# An antibody Fv against an Xcc1710-like domain-containing protein

A loop arginine stood out at the site on the target, an Xcc1710-like domain-containing protein: both chains of the starting Fv met it with an acidic side chain. All structures and effects described here came from comparing computed models, and none was measured.

Target: MKLHQDNNDNANVVTGYGDDHIMVNKLRHDGNLILTADSIHAPWAPLVRGDLVALSAEDLAAVAALRPEIIIVGTGRRQRFPAPVLLRPLIEARIGFEFMDLAAACRTYNILVAEGRAVALALLFESAP

Starting design: VH: QVQLQESGPGLVKPSETLSLTCTVSGFTDPRSKWHWVRQAPGKGLEWLGVIYSKGYARYNTPFTSRLTISVDTSKNQFSLKLSSVTAADTAVYYCARDLGLIIDHWGQGTLVTVSS VL: EIVLTQSPDFQSVTPKEKVTITCRASQSVGVRLHWYQQKPDQSPKLLIKHANILESGIPSRFSGSGSGTDFTLTINSLEAEDAATYYCQQHNIFSSTFGQGTKLEIK

Predicted structure:
Amino acid sequence: MKLHQDNNDNANVVTGYGDDHIMVNKLRHDGNLILTADSIHAPWAPLVRGDLVALSAEDLAAVAALRPEIIIVGTGRRQRFPAPVLLRPLIEARIGFEFMDLAAACRTYNILVAEGRAVALALLFESAP
Amino acid sequence: QVQLQESGPGLVKPSETLSLTCTVSGFTDPRSKWHWVRQAPGKGLEWLGVIYSKGYARYNTPFTSRLTISVDTSKNQFSLKLSSVTAADTAVYYCARDLGLIIDHWGQGTLVTVSS
Amino acid sequence: EIVLTQSPDFQSVTPKEKVTITCRASQSVGVRLHWYQQKPDQSPKLLIKHANILESGIPSRFSGSGSGTDFTLTINSLEAEDAATYYCQQHNIFSSTFGQGTKLEIK
């Protein structure tokens, strides 16, 4: 067990969002991305939208490679669920996952960061930036 | 493999505090979370709560006023305290490991009887 | 709160027969539904994770199916050691819920 002191005024937190962007610590980031408390990964799944039509197992494997405790996938304006076969990389890696609309995903991410949990937020927007 | 063992008194008087400890051994993934689950005689499993290794806990709603779960990482232990017990709290108490939102390992369970 | 309702509560079964147990969730849980076996005087044991994925070491006569709100555990060709109580469970970021259990006994 590794103890990590992260009290973090420097953590990445969501401070706003729209149909094609997120605000992280008041800075705008356009298009789909992966956010953790200490990193931002973009581009990620740039042709996929909140409806999940083009989402692939490889897109989710990229999030799993960060080895978080929990992945929250934001699916735009509504909660949407992928085909179950796409979840195999997460299940095999023993990574918890939730699919949520954008607003819920951002709120839940901020809660989990404040709790010190290793969460990855993977956002799929409704619109291209 | 992770192994879990419950310990504590088997008999507690009404109105007192039930106190149990779970000792964790073997290799553990730092993403693990630690649960308490109980089972009254002849009844089903009832989830009590969970603690993350950094000490944040969540409780099943009926227990929020009486239940405290804590962790001592230096001893590889986590604990349960349930205050103001009644006969309805008589149960087998299990500690359990969660990885990836799946409870995949259980302790053997310990019976706690609440009786005068 | 998500409520899980199992059916039947109890079933007396003959060895070598197929057994089906159902679990219904009060709201969708996607595929985040797990099955546990508890033999008399023993701890629960994970059988199936994420509705249909068998845990390592579990015999292939066990299988699961379903998504959303309706889930099924199947035991093909029941064996005597399968006499136990079976629980479905959902577990999300915040909480966990168990079904009330289904007890199987051998005729």
């Amino acid at each position: 067990m590794k103890l990590h002191q992260d009290n973090n005024d420097n953590a990445n937190v969501v401070t706003g969002y729209g149909d094609d962007h997120i605000m992280v610590n008041k800075l705008r980031h356009d298009g789909n991305l992966i956010l953790t408390a200490d990193s931002i990964h973009a581009p990620w799944a740039p042709l996929v939208r909140g409806d999940l039509v083009a989402l692939s197992a490889e897109d989710l494997a990229a999030v799993a490679a960060l080895r978080p405790e929990i992945i929250i996938v934001g699916t735009g304006r509504r909660q949407r669920f992928p085909a179950p076969v796409l979840l195999r990389p997460l299940i095999e890696a023993r990574i918890g996952f939730e699919f949520m609309d954008l607003a819920a995903a951002c709120r839940t991410y901020n809660i989990l960061v404040a709790e010190g949990r290793a969460v990855a937020l993977a956002l799929l927007f409704e619109s291209a930036p | 493999q992770v192994q879990l063992q419950e310990s504590g008194p088997g008999l507690v008087k009404p109105s007192e505090t039930l106190s149990l400890t779970c000792t964790v051994s073997g290799f553990t993934d730092p993403r693990s979370k630690w649960h308490w689950v109980r089972q009254a005689p002849g009844k089903g499993l009832e989830w009590l709560g969970v603690i993350y290794s950094k000490g944040y806990a969540r409780y099943n709603t009926p227990f929020t006023s009486r239940l405290t779960i804590s962790v001592d990482t230096s001893k590889n232990q986590f604990s349960l305290k349930l205050s103001s017990v009644t006969a309805a709290d008589t149960a087998v108490y299990y500690c359990a490991r969660d990885l990836g939102l799946i409870i995949d390992h259980w302790g053997q369970g310990t019976l706690v009887t609440v009786s005068s | 709160e998500i409520v899980l309702t199992q059916s039947p509560d109890f079933q007396s079964v003959t060895p070598k027969e197929k057994v089906t147990i159902t679990c219904r969730a009060s709201q969708s849980v996607g595929v985040r539904l797990h099955w546990y076996q508890q033999k008399p005087d023993q701890s629960p044991k994970l059988l199936i994770k994420h509705a249909n994925i068998l845990e390592s070491g579990i015999p292939s006569r066990f299988s699961g199916s379903g998504s959303g709100t309706d889930f099924t555990l199947t035991i093909n060709s029941l064996e005597a050691e399968d006499a136990a109580t079976y629980y479905c469970q959902q577990h999300n970021i915040f909480s966990s819920t168990f079904g009330q259990g289904t007890k199987l006994e051998i005729k």

Numbering is sequential along each chain. Binder residues are marked VH or VL, and unmarked residues belong to the target. Each mutant was compared with the reference, the best design up to that point.

## 1. VL Val31Ile/Asn52Ser

The VL Val31Ile/Asn52Ser mutant was predicted to bind better than the starting design and became the reference. VL Val31 had rested on Pro84, whereas the longer isoleucine reached Leu87 and Phe97. Nearby, VL Arg32 gained a hydrogen bond to the Phe97 backbone. VL position 52 made no lasting contact in either form, so better hydrophobic packing was the likelier cause, although the mutations were not tested separately.

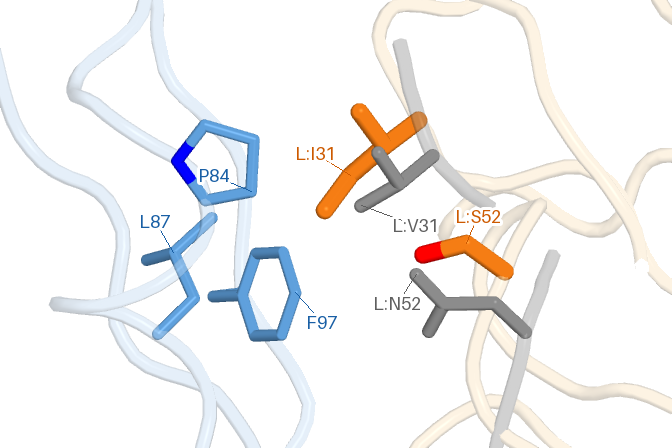
VL Val31Ile/Asn52Ser, with old side chains in gray, new ones in orange, and target Pro84, Leu87 and Phe97 in blue. In every panel, a dashed line is a polar contact in that particular model; the discussion ignores those that don't recur across predictions.

## 2. VL Arg32Glu/Ile93Trp

VL Arg32Glu/Ile93Trp fell far short of the reference in predicted binding. VL Arg32 had formed a salt bridge with Glu98, and VL Ile93 had nestled against Ile70, Glu98 and Leu112. The mutant could not be placed reliably, so its contacts were unknown. Repulsion from Glu98 and crowding by tryptophan were both plausible causes.

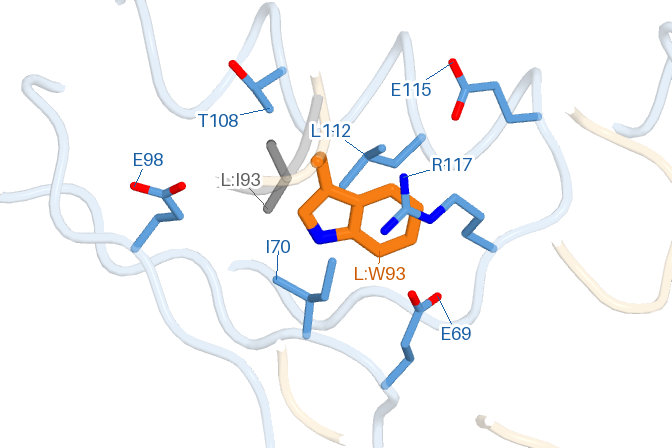
VL Ile93Trp, overlaid on the earlier design's pose, near target Ile70, Glu98 and Leu112.

## 3. VH Ile102Glu

The computed effect of VH Ile102Glu on binding was neutral, and it was not kept. The isoleucine had only grazed Arg94, while the glutamate formed a salt bridge with it. VL Glu55 lost its own bridge to Arg94, suggesting that one acidic partner had simply replaced another.

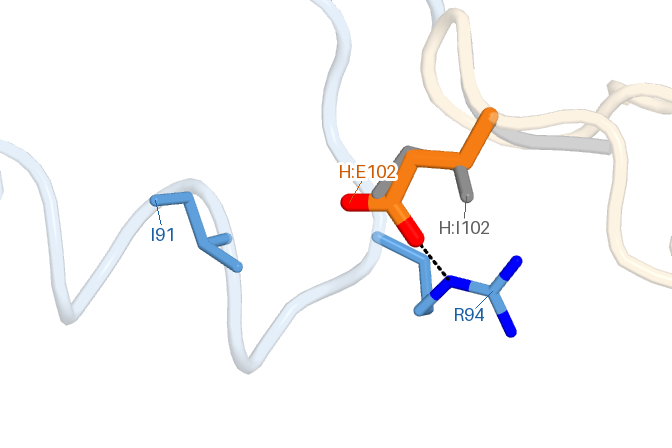
VH Ile102Glu beside target Ile91 and Arg94.

## 4. VH Tyr59Phe

VH Tyr59Phe was a probable wash for modelled binding, so the reference stood. The tyrosine had brushed Met1, and the phenylalanine made no consistent contact. The hydroxyl apparently contributed little at this fringe of the interface.

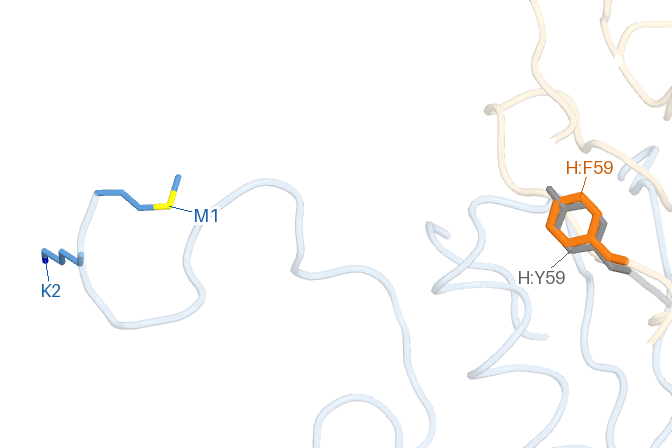
VH Tyr59Phe with target Met1 and Lys2.

## 5. VH Tyr56Lys/VL Ile93Pro

With VH Tyr56Lys/VL Ile93Pro in the sequence, expected affinity was about unchanged, and neither mutation was kept. The lysine lay against Glu115, as the tyrosine had. Proline, which has no amide hydrogen, lost the backbone hydrogen bond to Glu98 but retained the one to Arg117. It still fitted against Ile70, Glu98 and Leu112, which may explain why it was tolerated.

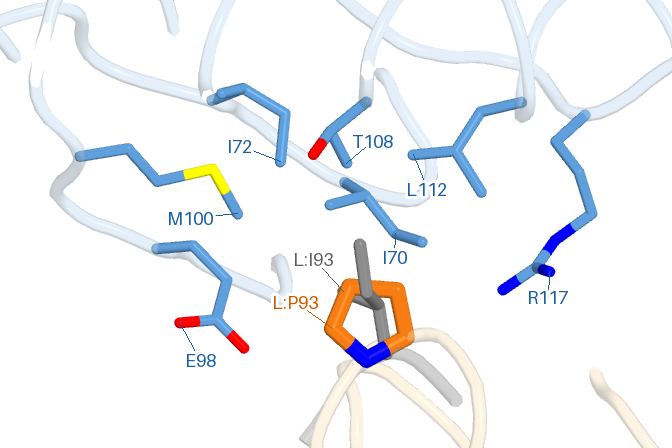
VL Ile93Pro among target Ile70, Glu98, Leu112 and Arg117.

## 6. VL Gly30Gln

The affinity of the VL Gly30Gln mutant was estimated to be higher, making it the new reference. Glycine had scarcely reached Phe81. Glutamine leaned on that ring and hydrogen-bonded to the backbone of Phe99, and VL Ile31 also gained contact with Phe81. A long side chain with a polar tip seemed well suited to an aromatic ring beside an accessible strand backbone.

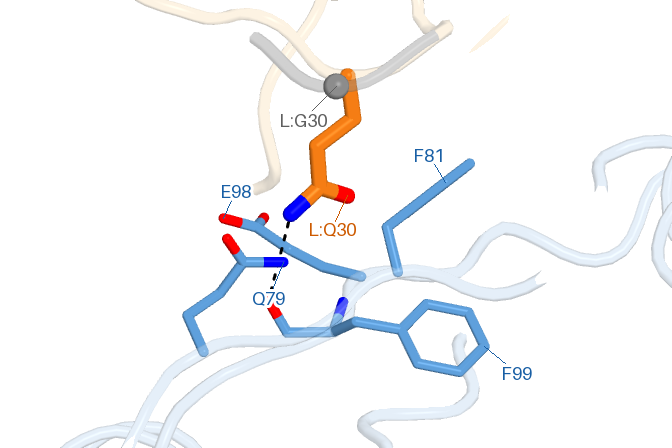
VL Gly30Gln near target Gln79, Phe81, Glu98 and Phe99.

## 7. VH Arg31Trp/Leu99Trp

The VH Arg31Trp/Leu99Trp mutant was predicted to bind worse than the reference. VH Arg31 had hydrogen-bonded to the Pro68 backbone; tryptophan bonded to the Arg67 backbone instead and covered Pro68, Glu69 and Ala118. VH Trp99 stayed against Arg94, as leucine had, but Arg94 lost its bridge to VL Glu55 and now lay near the positive VH Arg97. Poorer charge pairing may have outweighed the added packing, though neither mutation could be blamed alone.

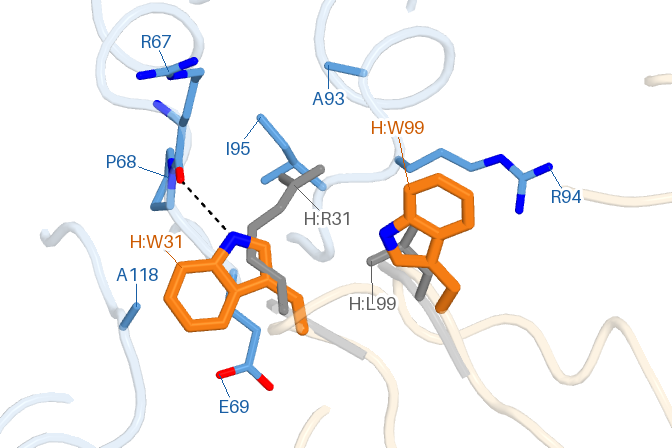
VH Arg31Trp/Leu99Trp with target Arg67, Pro68, Glu69, Arg94 and Ala118.

## 8. VH Gly100Pro

VH Gly100Pro underperformed the reference in computed binding. Glycine had made a main-chain hydrogen bond with the Arg94 backbone, which proline gave up for contact with Glu69. Again Arg94 parted from VL Glu55 and lay close to VH Arg97. The rigid ring probably disturbed how CDR-H3 fitted around Arg94, beyond the loss of any single bond.

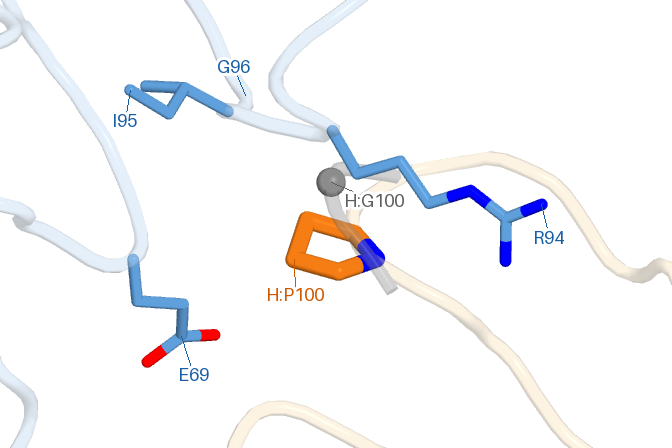
VH Gly100Pro beside target Glu69, Arg94, Ile95 and Gly96.

## 9. VH Lys33Asn/VL Gln30Ser

The net effect of VH Lys33Asn/VL Gln30Ser on predicted binding was neutral, leaving the reference in place. Asparagine replaced the lysine's salt bridge to Glu69 with a hydrogen bond and removed a positive charge near Arg117. Serine still touched Phe81 but lacked the glutamine's bond to the Phe99 backbone. Relief of repulsion at one position may have offset a loss at the other.

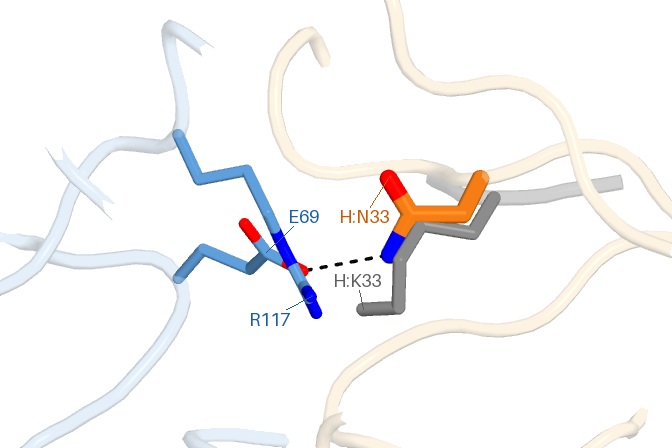
VH Lys33Asn with target Glu69 and Arg117.

## 10. VH Lys33Ser/VL His91Leu

VH Lys33Ser/VL His91Leu was a probable improvement in modelled binding and became the reference. Serine made no stable target contact, so both the lysine's bridge to Glu69 and its proximity to Arg117 disappeared. VL position 91 had no regular contact before or after. The lysine may have cost more than its bridge returned, but the contacts did not clearly explain the gain or assign it to either mutation.

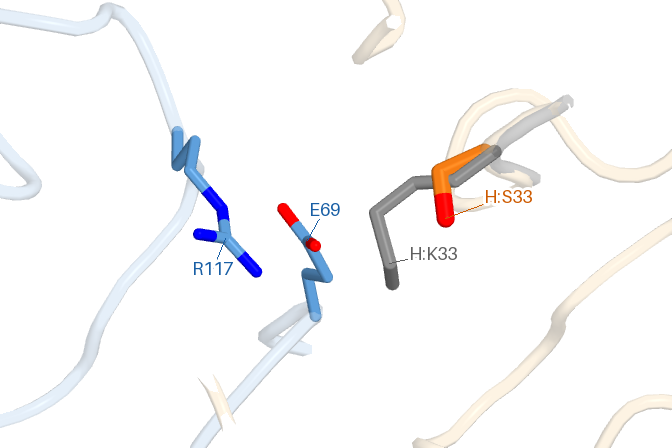
VH Lys33Ser with target Glu69 and Arg117.

## 11. VH Ile102Glu/VL Phe94Tyr

Once VH Ile102Glu/VL Phe94Tyr was introduced, expected affinity stayed about the same, and the pair was dropped. The glutamate again bridged to Arg94 at the expense of VL Glu55. VL Phe94 had pressed against Thr108, whereas tyrosine only skimmed Thr108, Ile111 and Leu112, with no evident partner for its hydroxyl.

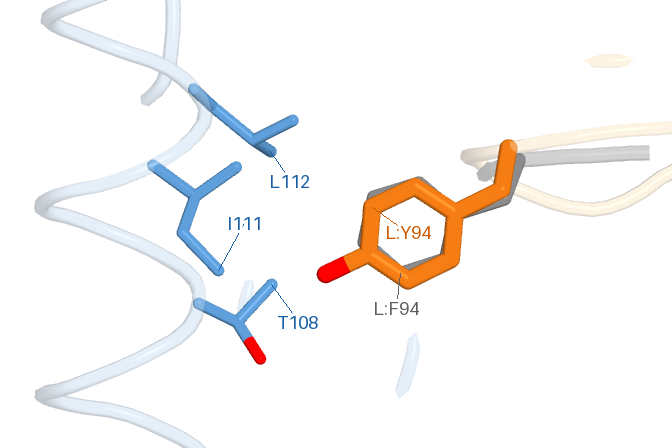
VL Phe94Tyr near target Thr108, Ile111 and Leu112.

## 12. VH Arg31Asp/Lys54Glu

The affinity of VH Arg31Asp/Lys54Glu was estimated to be lower than that of the reference. VH Arg31 had hydrogen-bonded to the backbones of Pro68, Ala93 and Arg94; the short aspartate lost these bonds and hardly reached Glu69. VH Glu54 kept the lysine's contact with Gly116 and added Arg117, but brought negative charge close to Glu69. Both the lost bonds and the repulsion could have contributed.

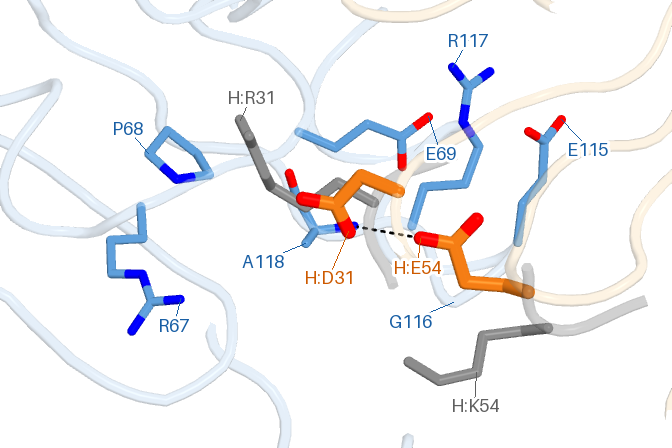
VH Arg31Asp/Lys54Glu with target Pro68, Glu69, Gly116 and Arg117.

## 13. VH Arg31Gln/Gly55Tyr

The VH Arg31Gln/Gly55Tyr mutant was predicted to bind far worse. Glutamine stayed against Glu69 and made a backbone hydrogen bond to Arg117, but the arginine's bonds to the target backbone were gone. Tyrosine reached Glu115 where glycine had made no contact, while VH Tyr52 lost its hydrogen bond to Arg117 and VH Lys54 left Gly116. A distorted CDR-H2 may therefore have compounded the loss of the arginine.

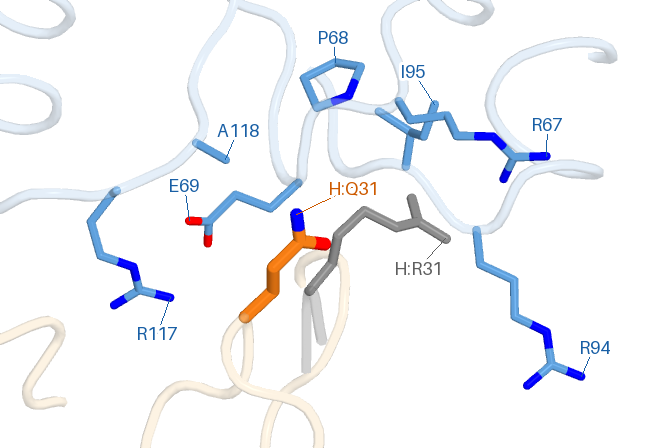
VH Arg31Gln near target Pro68, Glu69, Arg94 and Arg117.

## 14. VH Tyr56Lys/VL Ile93Pro

VH Tyr56Lys/VL Ile93Pro, repeated on the newer reference, roughly matched it in predicted binding and was not adopted. Lysine preserved the contact with Glu115. Proline lost Ile72 and the backbone bond to Glu98 but still sat against Ile70, Glu98 and Leu112, again suggesting that a compact nonpolar residue was enough.

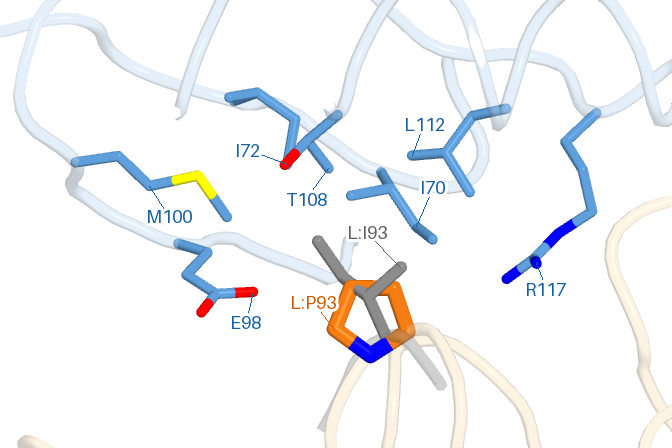
VL Ile93Pro among target Ile70, Ile72, Glu98 and Leu112.

## 15. VL Glu55Gln

The modelled effect of VL Glu55Gln on binding was neutral, and the reference was retained. Glutamine gave up the salt bridge to Arg94, but the unfavorable approach of VL Lys49 to that arginine also vanished. A backbone bond to Arg94 was lost at VH Gly100 and another gained at VH Leu99. These exchanges plausibly cancelled out.

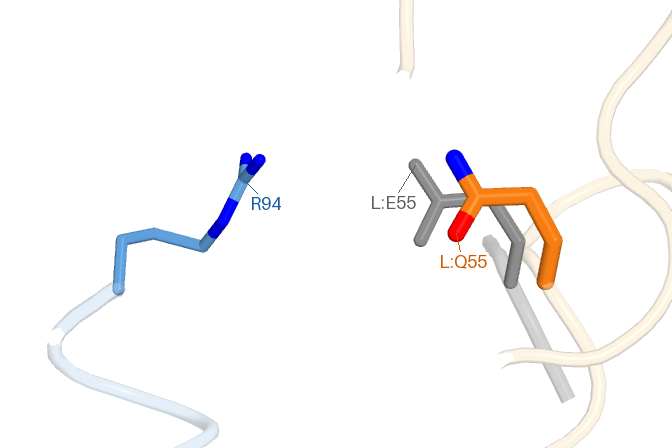
VL Glu55Gln beside target Arg94.

## The final design and what the target favored

The best design was mutant 10, which carried VH Lys33Ser and VL Gly30Gln/Val31Ile/Asn52Ser/His91Leu. It was predicted to bind far better than the starting design, with a confidently modelled interface.

Final design: VH: QVQLQESGPGLVKPSETLSLTCTVSGFTDPRSSWHWVRQAPGKGLEWLGVIYSKGYARYNTPFTSRLTISVDTSKNQFSLKLSSVTAADTAVYYCARDLGLIIDHWGQGTLVTVSS VL: EIVLTQSPDFQSVTPKEKVTITCRASQSVQIRLHWYQQKPDQSPKLLIKHASILESGIPSRFSGSGSGTDFTLTINSLEAEDAATYYCQQLNIFSSTFGQGTKLEIK

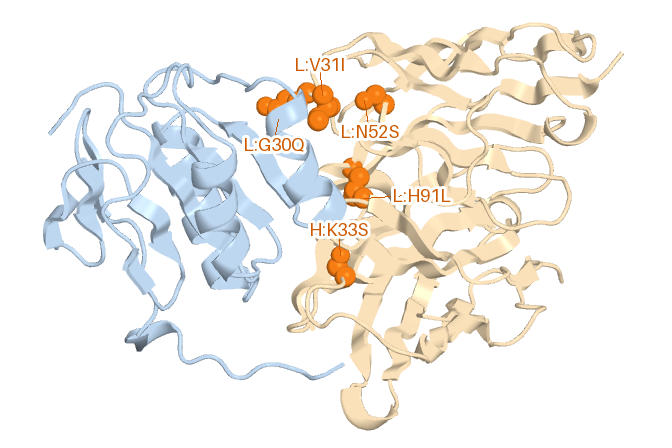
The final complex, with the target in pale blue, the binder in pale orange and side chains that differ from the start as orange spheres.

On VL, the predictions favored a long polar side chain at position 30, reaching Phe81 and the Phe99 backbone, beside a hydrophobic isoleucine at 31 for Phe81 and Phe97. They also favored keeping VL Arg32 opposite Glu98 and a compact nonpolar residue at VL 93 against Ile70 and Leu112. Introducing an acid and a bulky ring at those two positions together was strongly disfavored.

On VH, they favored arginine at position 31 to bond with the target's backbone: every mutant lacking it fared worse, although each carried a second mutation. Glycine was preferred to proline at VH 100, and a small neutral residue served at VH 33. Arg94 remained paired with VH Asp104 and VL Glu55, but the latter bridge was dispensable and a further acid added nothing. The paired mutants also argued for avoiding acids near Glu69 and large aromatic rings at VH 55 and VH 99.